Side-chain preferences of a minibinder against a Caudoviricetes WYL domain-containing protein

Target, a WYL domain-containing protein or one domain of it: MSKPAQYRVYAYTKRVAAQRPYIDTEIVHMQDLQVRRWWGWQTIDEEVVPTHVKISLGAFGDTGGWVSKFTKLGTFGRDGVFTLHPHVEAKLS

Starting minibinder, 93 residues: GFLGYRLEELVPYTLRGVRPVLENWPAISHVRGLRAENVRVDGNTIVMDVRAPRTGDRYRVDVDVEPESSSRLTLEVRVIAESFRRVFDVRPQ

The predicted pose of the binder on its target:
Amino acid sequence: MSKPAQYRVYAYTKRVAAQRPYIDTEIVHMQDLQVRRWWGWQTIDEEVVPTHVKISLGAFGDTGGWVSKFTKLGTFGRDGVFTLHPHVEAKLS
Amino acid sequence: GFLGYRLEELVPYTLRGVRPVLENWPAISHVRGLRAENVRVDGNTIVMDVRAPRTGDRYRVDVDVEPESSSRLTLEVRVIAESFRRVFDVRPQ
Repeated sequence: MSKPAQYRVYAYTKRVAAQRPYIDTEIVHMQDLQVRRWWGWQTIDEEVVPTHVKISLGAFGDTGGWVSKFTKLGTFGRDGVFTLHPHVEAKLS
Repeated sequence: GFLGYRLEELVPYTLRGVRPVLENWPAISHVRGLRAENVRVDGNTIVMDVRAPRTGDRYRVDVDVEPESSSRLTLEVRVIAESFRRVFDVRPQ
């Protein structure tokens, strides 16, 4: 096989059992790192992404402290492409 | 500064500060043209629906607003996408 492996990130929500009282289920956001196989896409790593972040907004329009822009796997670009962190990419063959 | 303002008066300013957070949210960072709808204030929280016109995806967004100082606000932004599914290509190295 001379072609490099093909990877994607599949982002989705799923409903899970709630961790809080009086709530049956809650929604979590997932990111799965997937590799292309002949039969489809195989998940090889995954993470729960935050559903909330804290930021600081200044009176002059300045912002500070992007709390969870990055995830365990990597970062999103505005072009719709995901860049893996170097340590994650180094583990791939 | 922000002293002497009611939260309702700060809504447009706060939303301008939150826009980059929404545009860089892991699951929706590729979506352009996000629209805030049904914006209202409930105590110290700005509550809204955000719609992605190109995909039809809908998000609930709550923004808790607390003074950090006379010139800064702490915002806690919560984003929930109940039925979200998106695919991102991984950038080759």

The site centers on two stretches of target strand, which the binder engages through backbone hydrogen bonds. Binder strand 5 runs along target Thr51 to Leu57, while strand 6 and its flanking loops pair with target Tyr7 to Thr13 and with Phe82. Binder helix 1 lies against target Ile55, Leu57 and the loop that follows them. Nothing here is tested in the laboratory: all structures and effects on binding are a model's predictions.

Round 1 introduces Phe2→Ile + Ala81→Thr + Arg85→Leu + Arg86→Leu, and predicted binding is weaker than at the start. Binder Phe2 rests on target Gly58 and Ala59, whereas the smaller Ile2 finds no lasting partner. On strand 6, Leu85 still lies against target Tyr10 but cannot form the arginine's hydrogen bond, and Leu86 keeps the backbone pairing with target Ala11. Thr81 trades a bond to target Thr13 for one to His29. The losses at positions 2 and 85 are plausible causes, though neither is isolated.

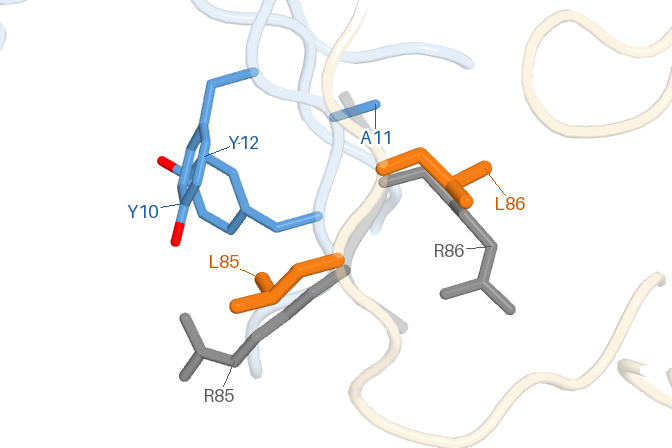
Arg85→Leu + Arg86→Leu beside target Tyr10, Ala11 and Tyr12, with old side chains in gray, new ones in orange and target residues in blue. Throughout, dashed lines are the polar contacts of just the one model drawn; the description keeps to bonds found in a majority of the models.

In round 2, Ser29→Asp + Arg85→Gln is predicted to improve binding, and this variant becomes the running best. Gln85 preserves both the packing and the hydrogen bond with target Tyr10, so neither needs a positive charge. Loop residue 29 moves from the edge of target Phe76 and Gly77 to light contact with target Arg78, whose charge may favor aspartate. Elsewhere, binder Tyr5 replaces Tyr13 in bonding to target Gly58, and binder Val21 shifts from target Ile55 to Thr51 and His52. Either mutation could account for the gain.

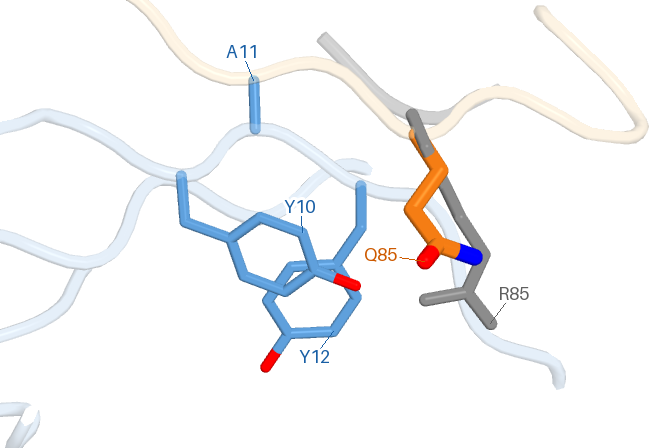
Arg85→Gln with target Tyr10, Ala11 and Tyr12.

With Tyr5→Met + Leu10→Val + Glu76→Gln + Phe84→Tyr in round 3, the modelled interface deteriorates, and the mutations are dropped. Met5 loses the tyrosine's packing against target Leu57 and its hydrogen bond to the Gly58 backbone, while Val10 gives up a faint contact with the same leucine. Gln76 leans on target His52 instead of Lys54, and Tyr84 retains the backbone bonds to target Thr13. Reduced cover for the hydrophobic target Leu57 is a reasonable explanation.

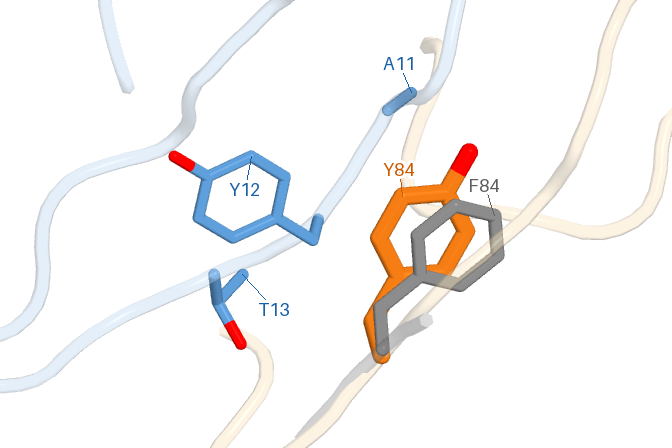
Phe84→Tyr next to target Ala11, Tyr12 and Thr13.

Round 4 tests Tyr13→Arg + Pro20→Glu + Ile28→Pro + Asp89→Glu, and predicted affinity increases. On helix 1, Arg13 keeps the contact with target Leu57 and adds a salt bridge to target Asp62. Arginine's long hydrocarbon stem and charged tip suit a spot where a hydrophobic residue adjoins an acid, which may explain part of the gain. Glu20 exchanges the proline's packing on target Val67 for glancing contacts, Pro28 grazes target Gly77, and binder Glu89 maintains the backbone pairing with target Phe82. All four mutations enter the running best.

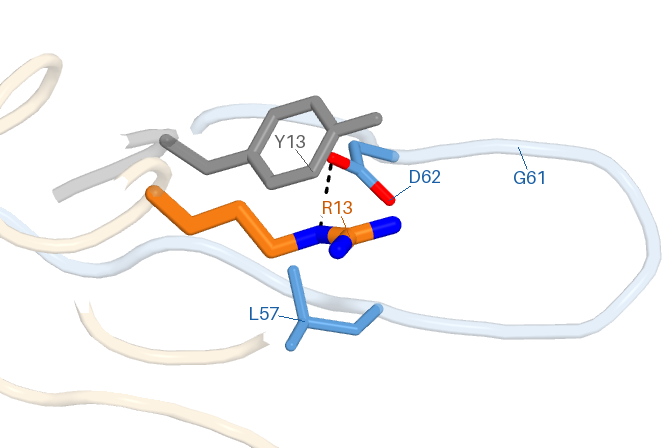
Tyr13→Arg with target Leu57, Gly61 and Asp62.

Leu73→Val + Leu75→Met, in round 5, is predicted to impair binding and is not kept. These strand 5 positions still pair with the backbones of target Leu57 and Ile55, respectively, and Met75 meets the Leu57 side chain as leucine does. The contacts do not explain the decline.

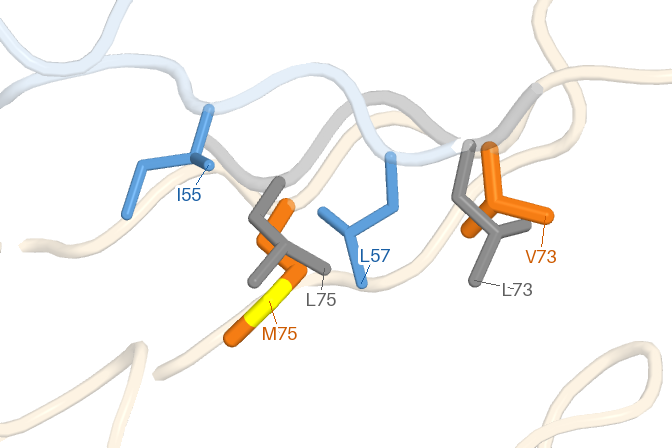
Leu73→Val + Leu75→Met opposite target Ile55 and Leu57.

Round 6 combines Arg16→Val + Leu73→Val + Val79→Ser + Arg86→Tyr, and predicted binding is far weaker. The variant cannot be placed reliably on the target, so its contacts are unknown. In the running best, which stands, binder Arg16 forms a salt bridge with target Asp62, and positions 73, 79 and 86 pair with the backbones of target Leu57, Thr51 and Ala11. Valine cannot supply that salt bridge, and serine favors strands less than valine does; either may contribute.

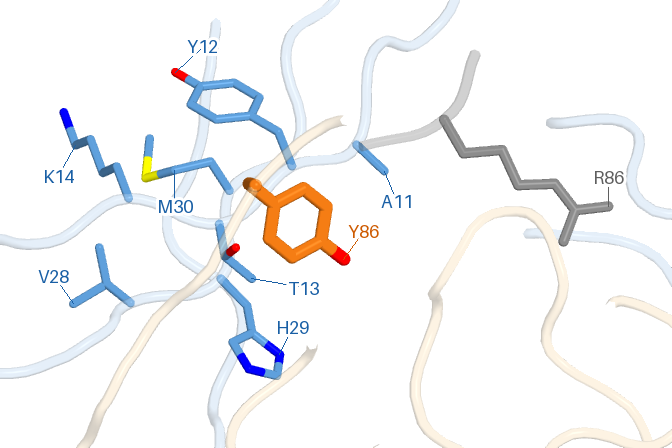
Arg86→Tyr, with the variant laid onto the earlier design's pose, near target Ala11 to Lys14 and Val28 to Met30.

In round 7, Glu20→Trp + His30→Glu + Arg72→Leu + Ala81→Thr is predicted to diminish binding, leaving the running best unchanged. Binder Arg72, on strand 5, hydrogen-bonds to target Ser56 and to the backbone at Ser56 and Gly61. Leucine has no polar group to do this and only skims the surface. Thr81 loses a backbone bond to target His29, and residue 30 stays clear of the target. Trp20 gains broad packing on target Val53, Ile55 and Gly64 to Trp66, but this apparently fails to offset the lost polar contacts.

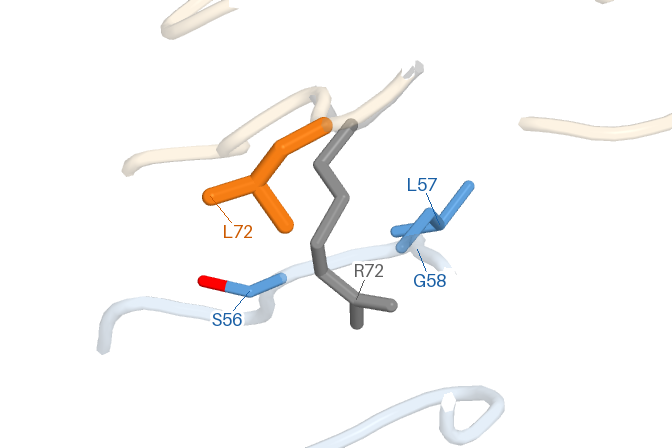
Arg72→Leu near target Ser56, Leu57 and Gly58, with the old binder laid onto the new pose.

Round 8 makes Arg86→Ala + Arg91→Glu, and predicted affinity decreases sharply. Ala86 retains the backbone pairing with target Ala11. In the binder's C-terminal loop, Arg91 forms a salt bridge with target Asp79, bonds to Thr83 and the Phe82 backbone, and lies across Val81. Glu91 keeps only the Val81 contact. Placing an acid near target Asp79 probably helps undo this anchor, and both mutations are discarded.

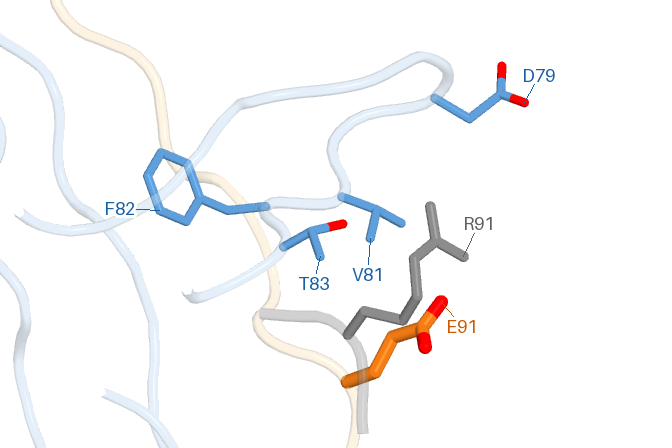
Arg91→Glu with target Asp79, Val81, Phe82 and Thr83.

With Asp29→Trp + Arg91→Leu in round 9, the modelled interface deteriorates greatly. Binder Asp29 forms a salt bridge with target Arg78 in the running best, whereas Trp29 settles on target His29. Leu91, like Glu91, holds only target Val81, which suggests that hydrophobic contact alone cannot replace arginine here. The binder also shifts on the target, and its Arg13 loses target Leu57 and Asp62. Neither mutation is carried forward.

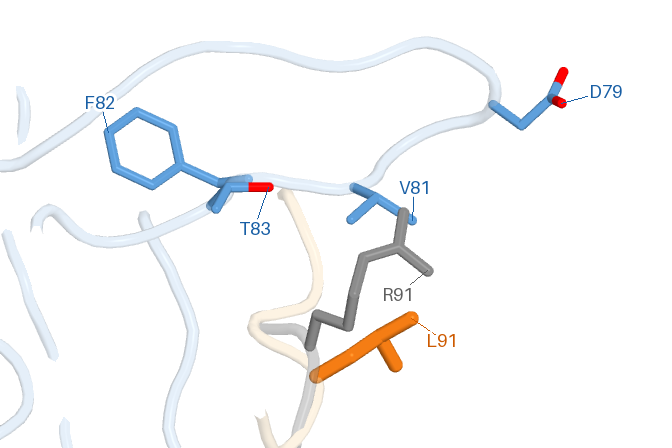
Arg91→Leu beside target Asp79, Val81, Phe82 and Thr83.

Glu76→Asp + Val87→Ile gives weaker predicted binding in round 10 and is set aside. The shorter Asp76 stays against target Lys54 but replaces packing on His52 with a hydrogen bond. Ile87 covers target Arg8 and Tyr10 just as valine does, and binder Trp25 loses a bond to the target Met30 backbone. These small differences point to no clear cause.

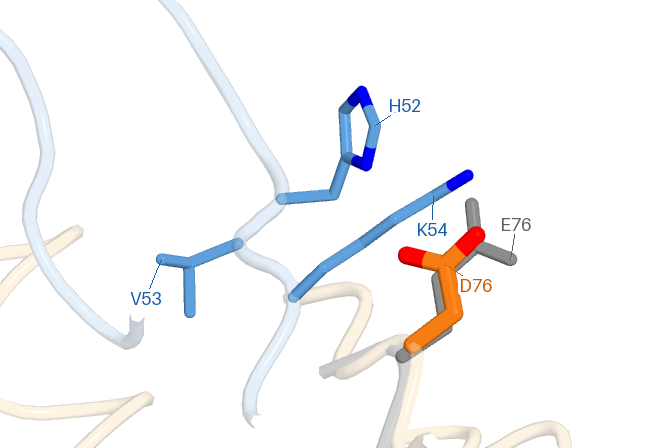
Glu76→Asp opposite target His52, Val53 and Lys54.

Round 11 applies Gln85→Arg + Phe88→Glu, which is predicted to impair binding severely. On strand 6, Phe88 pairs with the backbone of target Val9 and sets its ring against target Ala11 and Phe76. Glu88 loses all of this, consistent with the cost of putting a charge on a nonpolar patch. Arg85 also loses the glutamine's hold on target Tyr10. Since arginine makes that contact in the starting design, the strand as a whole may be loosening. The running best is retained.

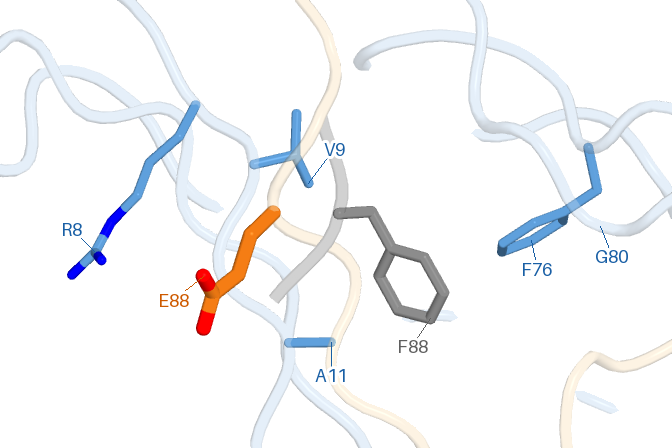
Phe88→Glu among target Arg8, Val9, Ala11, Phe76 and Gly80.

In round 12, Pro26→Ile + Ser71→Asp is predicted to boost binding, and both mutations join the running best. The two positions lie in loops at the rim of the interface. Before and after the change, residue 26 only brushes target Phe76, and residue 71 makes marginal contact with target Leu57 to Ala59. Binder Trp25 loses its packing on target Gln31. Nothing in these contacts accounts for the gain.

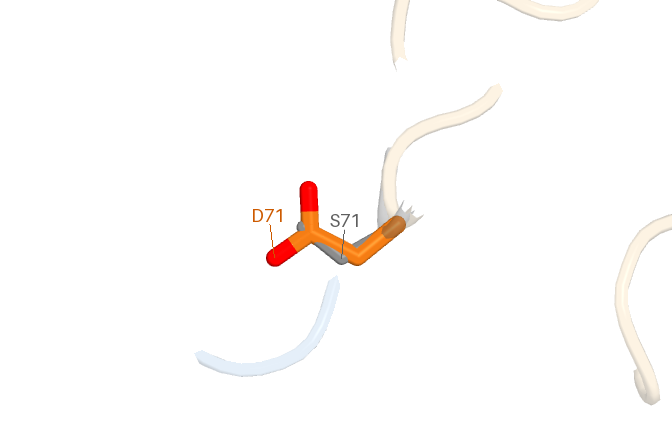
Ser71→Asp, with no target residue close enough to be drawn.

Round 13 introduces Phe84→Gln + Gln85→Arg, and predicted binding is much weaker, so neither is kept. In the loop before strand 6, Phe84 lies against target Ala11, Thr13 and His29. Gln84 preserves the backbone bonds to Thr13 but none of that packing. Arg85 touches target Tyr10 without the glutamine's hydrogen bond. Backbone pairing thus appears insufficient here without support from the side chains.

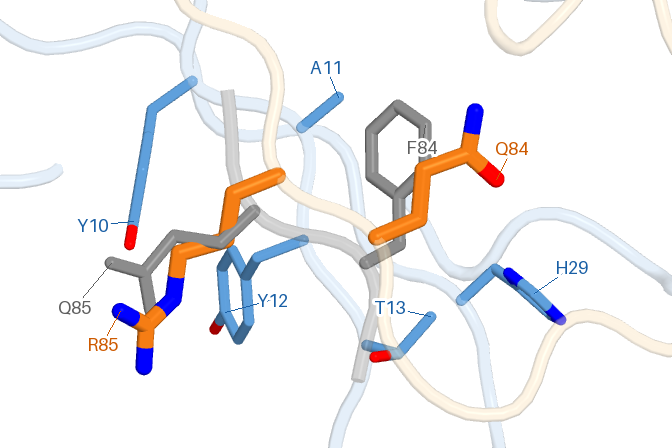
Phe84→Gln + Gln85→Arg with target Tyr10 to Thr13 and His29.

With Val77→Ala + Ala81→Leu in round 14, predicted affinity decreases, and the running best stands. Ala77 still pairs with target Val53, and Leu81 adds packing on target Thr13. Farther away, binder Arg16 loses its salt bridge to target Asp62, and Arg13 its packing on that residue. Alanine's lower strand propensity might unsettle the binder, but the link is uncertain.

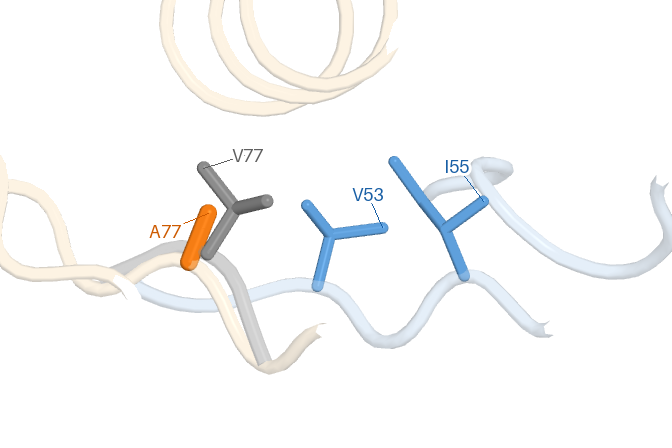
Val77→Ala near target Val53 and Ile55.

Ile26→Met + Glu76→Thr leaves predicted binding essentially unchanged in round 15, and the variant is not adopted. Met26 is as peripheral to target Phe76 as isoleucine is. Thr76 keeps the packing on target His52 and Lys54 and adds a hydrogen bond to the lysine, while binder Leu73 loses its packing on target Leu57. A negative charge at position 76 therefore seems dispensable.

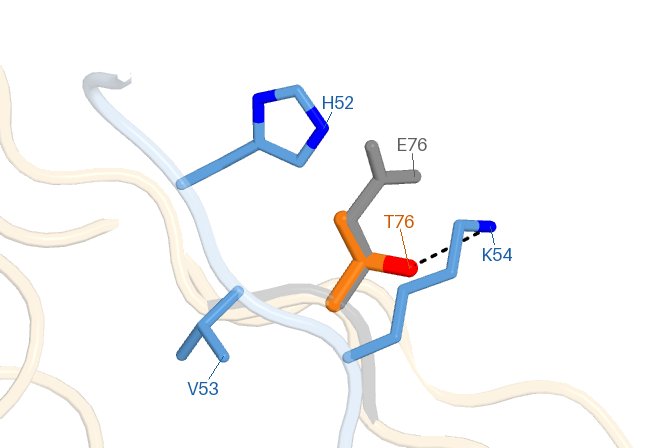
Glu76→Thr beside target His52, Val53 and Lys54.

Round 16 tests Arg13→His + Leu75→Glu, which is predicted to diminish binding greatly and is rejected. No dependable bound arrangement emerges. In the running best, both binder residues press against target Leu57, and Arg13 also bridges to target Asp62. The shorter, mostly neutral histidine is unlikely to keep that bridge, and glutamate would bring a charge against the leucine, so both may contribute.

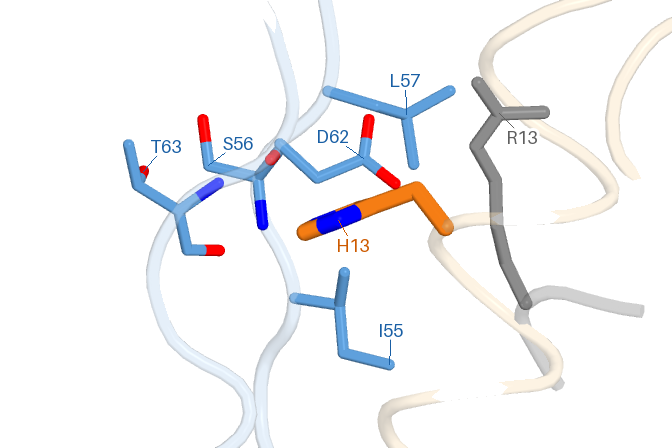
Arg13→His, with the variant laid onto the earlier design's pose, near target Ile55 to Leu57, Asp62 and Thr63.

The best design overall is that of round 12, with far stronger predicted binding than the start and a confidently modelled interface. It carries Tyr13→Arg + Pro20→Glu + Pro26→Ile + Ile28→Pro + Ser29→Asp + Ser71→Asp + Arg85→Gln + Asp89→Glu.

Final design: GFLGYRLEELVPRTLRGVREVLENWIAPDHVRGLRAENVRVDGNTIVMDVRAPRTGDRYRVDVDVEPESSDRLTLEVRVIAESFQRVFEVRPQ

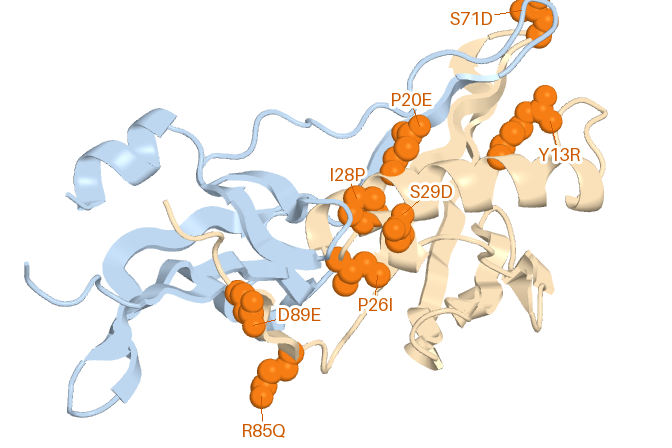
The whole final complex, with the target in pale blue, the binder in pale orange and side chains that differ from the start as orange spheres.

The predictions favor a binder that pairs strands 5 and 6 with the target backbone and supports them with nonpolar side chains: aromatic rings at binder positions 84 and 88 around target Ala11, and Tyr5, Leu73 and Leu75 around target Leu57. They also favor complementary charges, with arginines at 13 and 16 facing target Asp62, arginine at 91 facing target Asp79, and possibly aspartate at 29 near target Arg78. Binder Arg72 and Gln85 supply hydrogen bonds to target Ser56 and Tyr10, respectively, while positions 26 and 76 tolerate some variation. Because every round combines mutations, these single-position preferences remain inferences. On that basis, the changes to avoid are acids at the hydrophobic positions 75 and 88, loss of the ring at 84, smaller residues at strand positions 77 and 79, and replacement of the interface arginines, even when new packing appears elsewhere.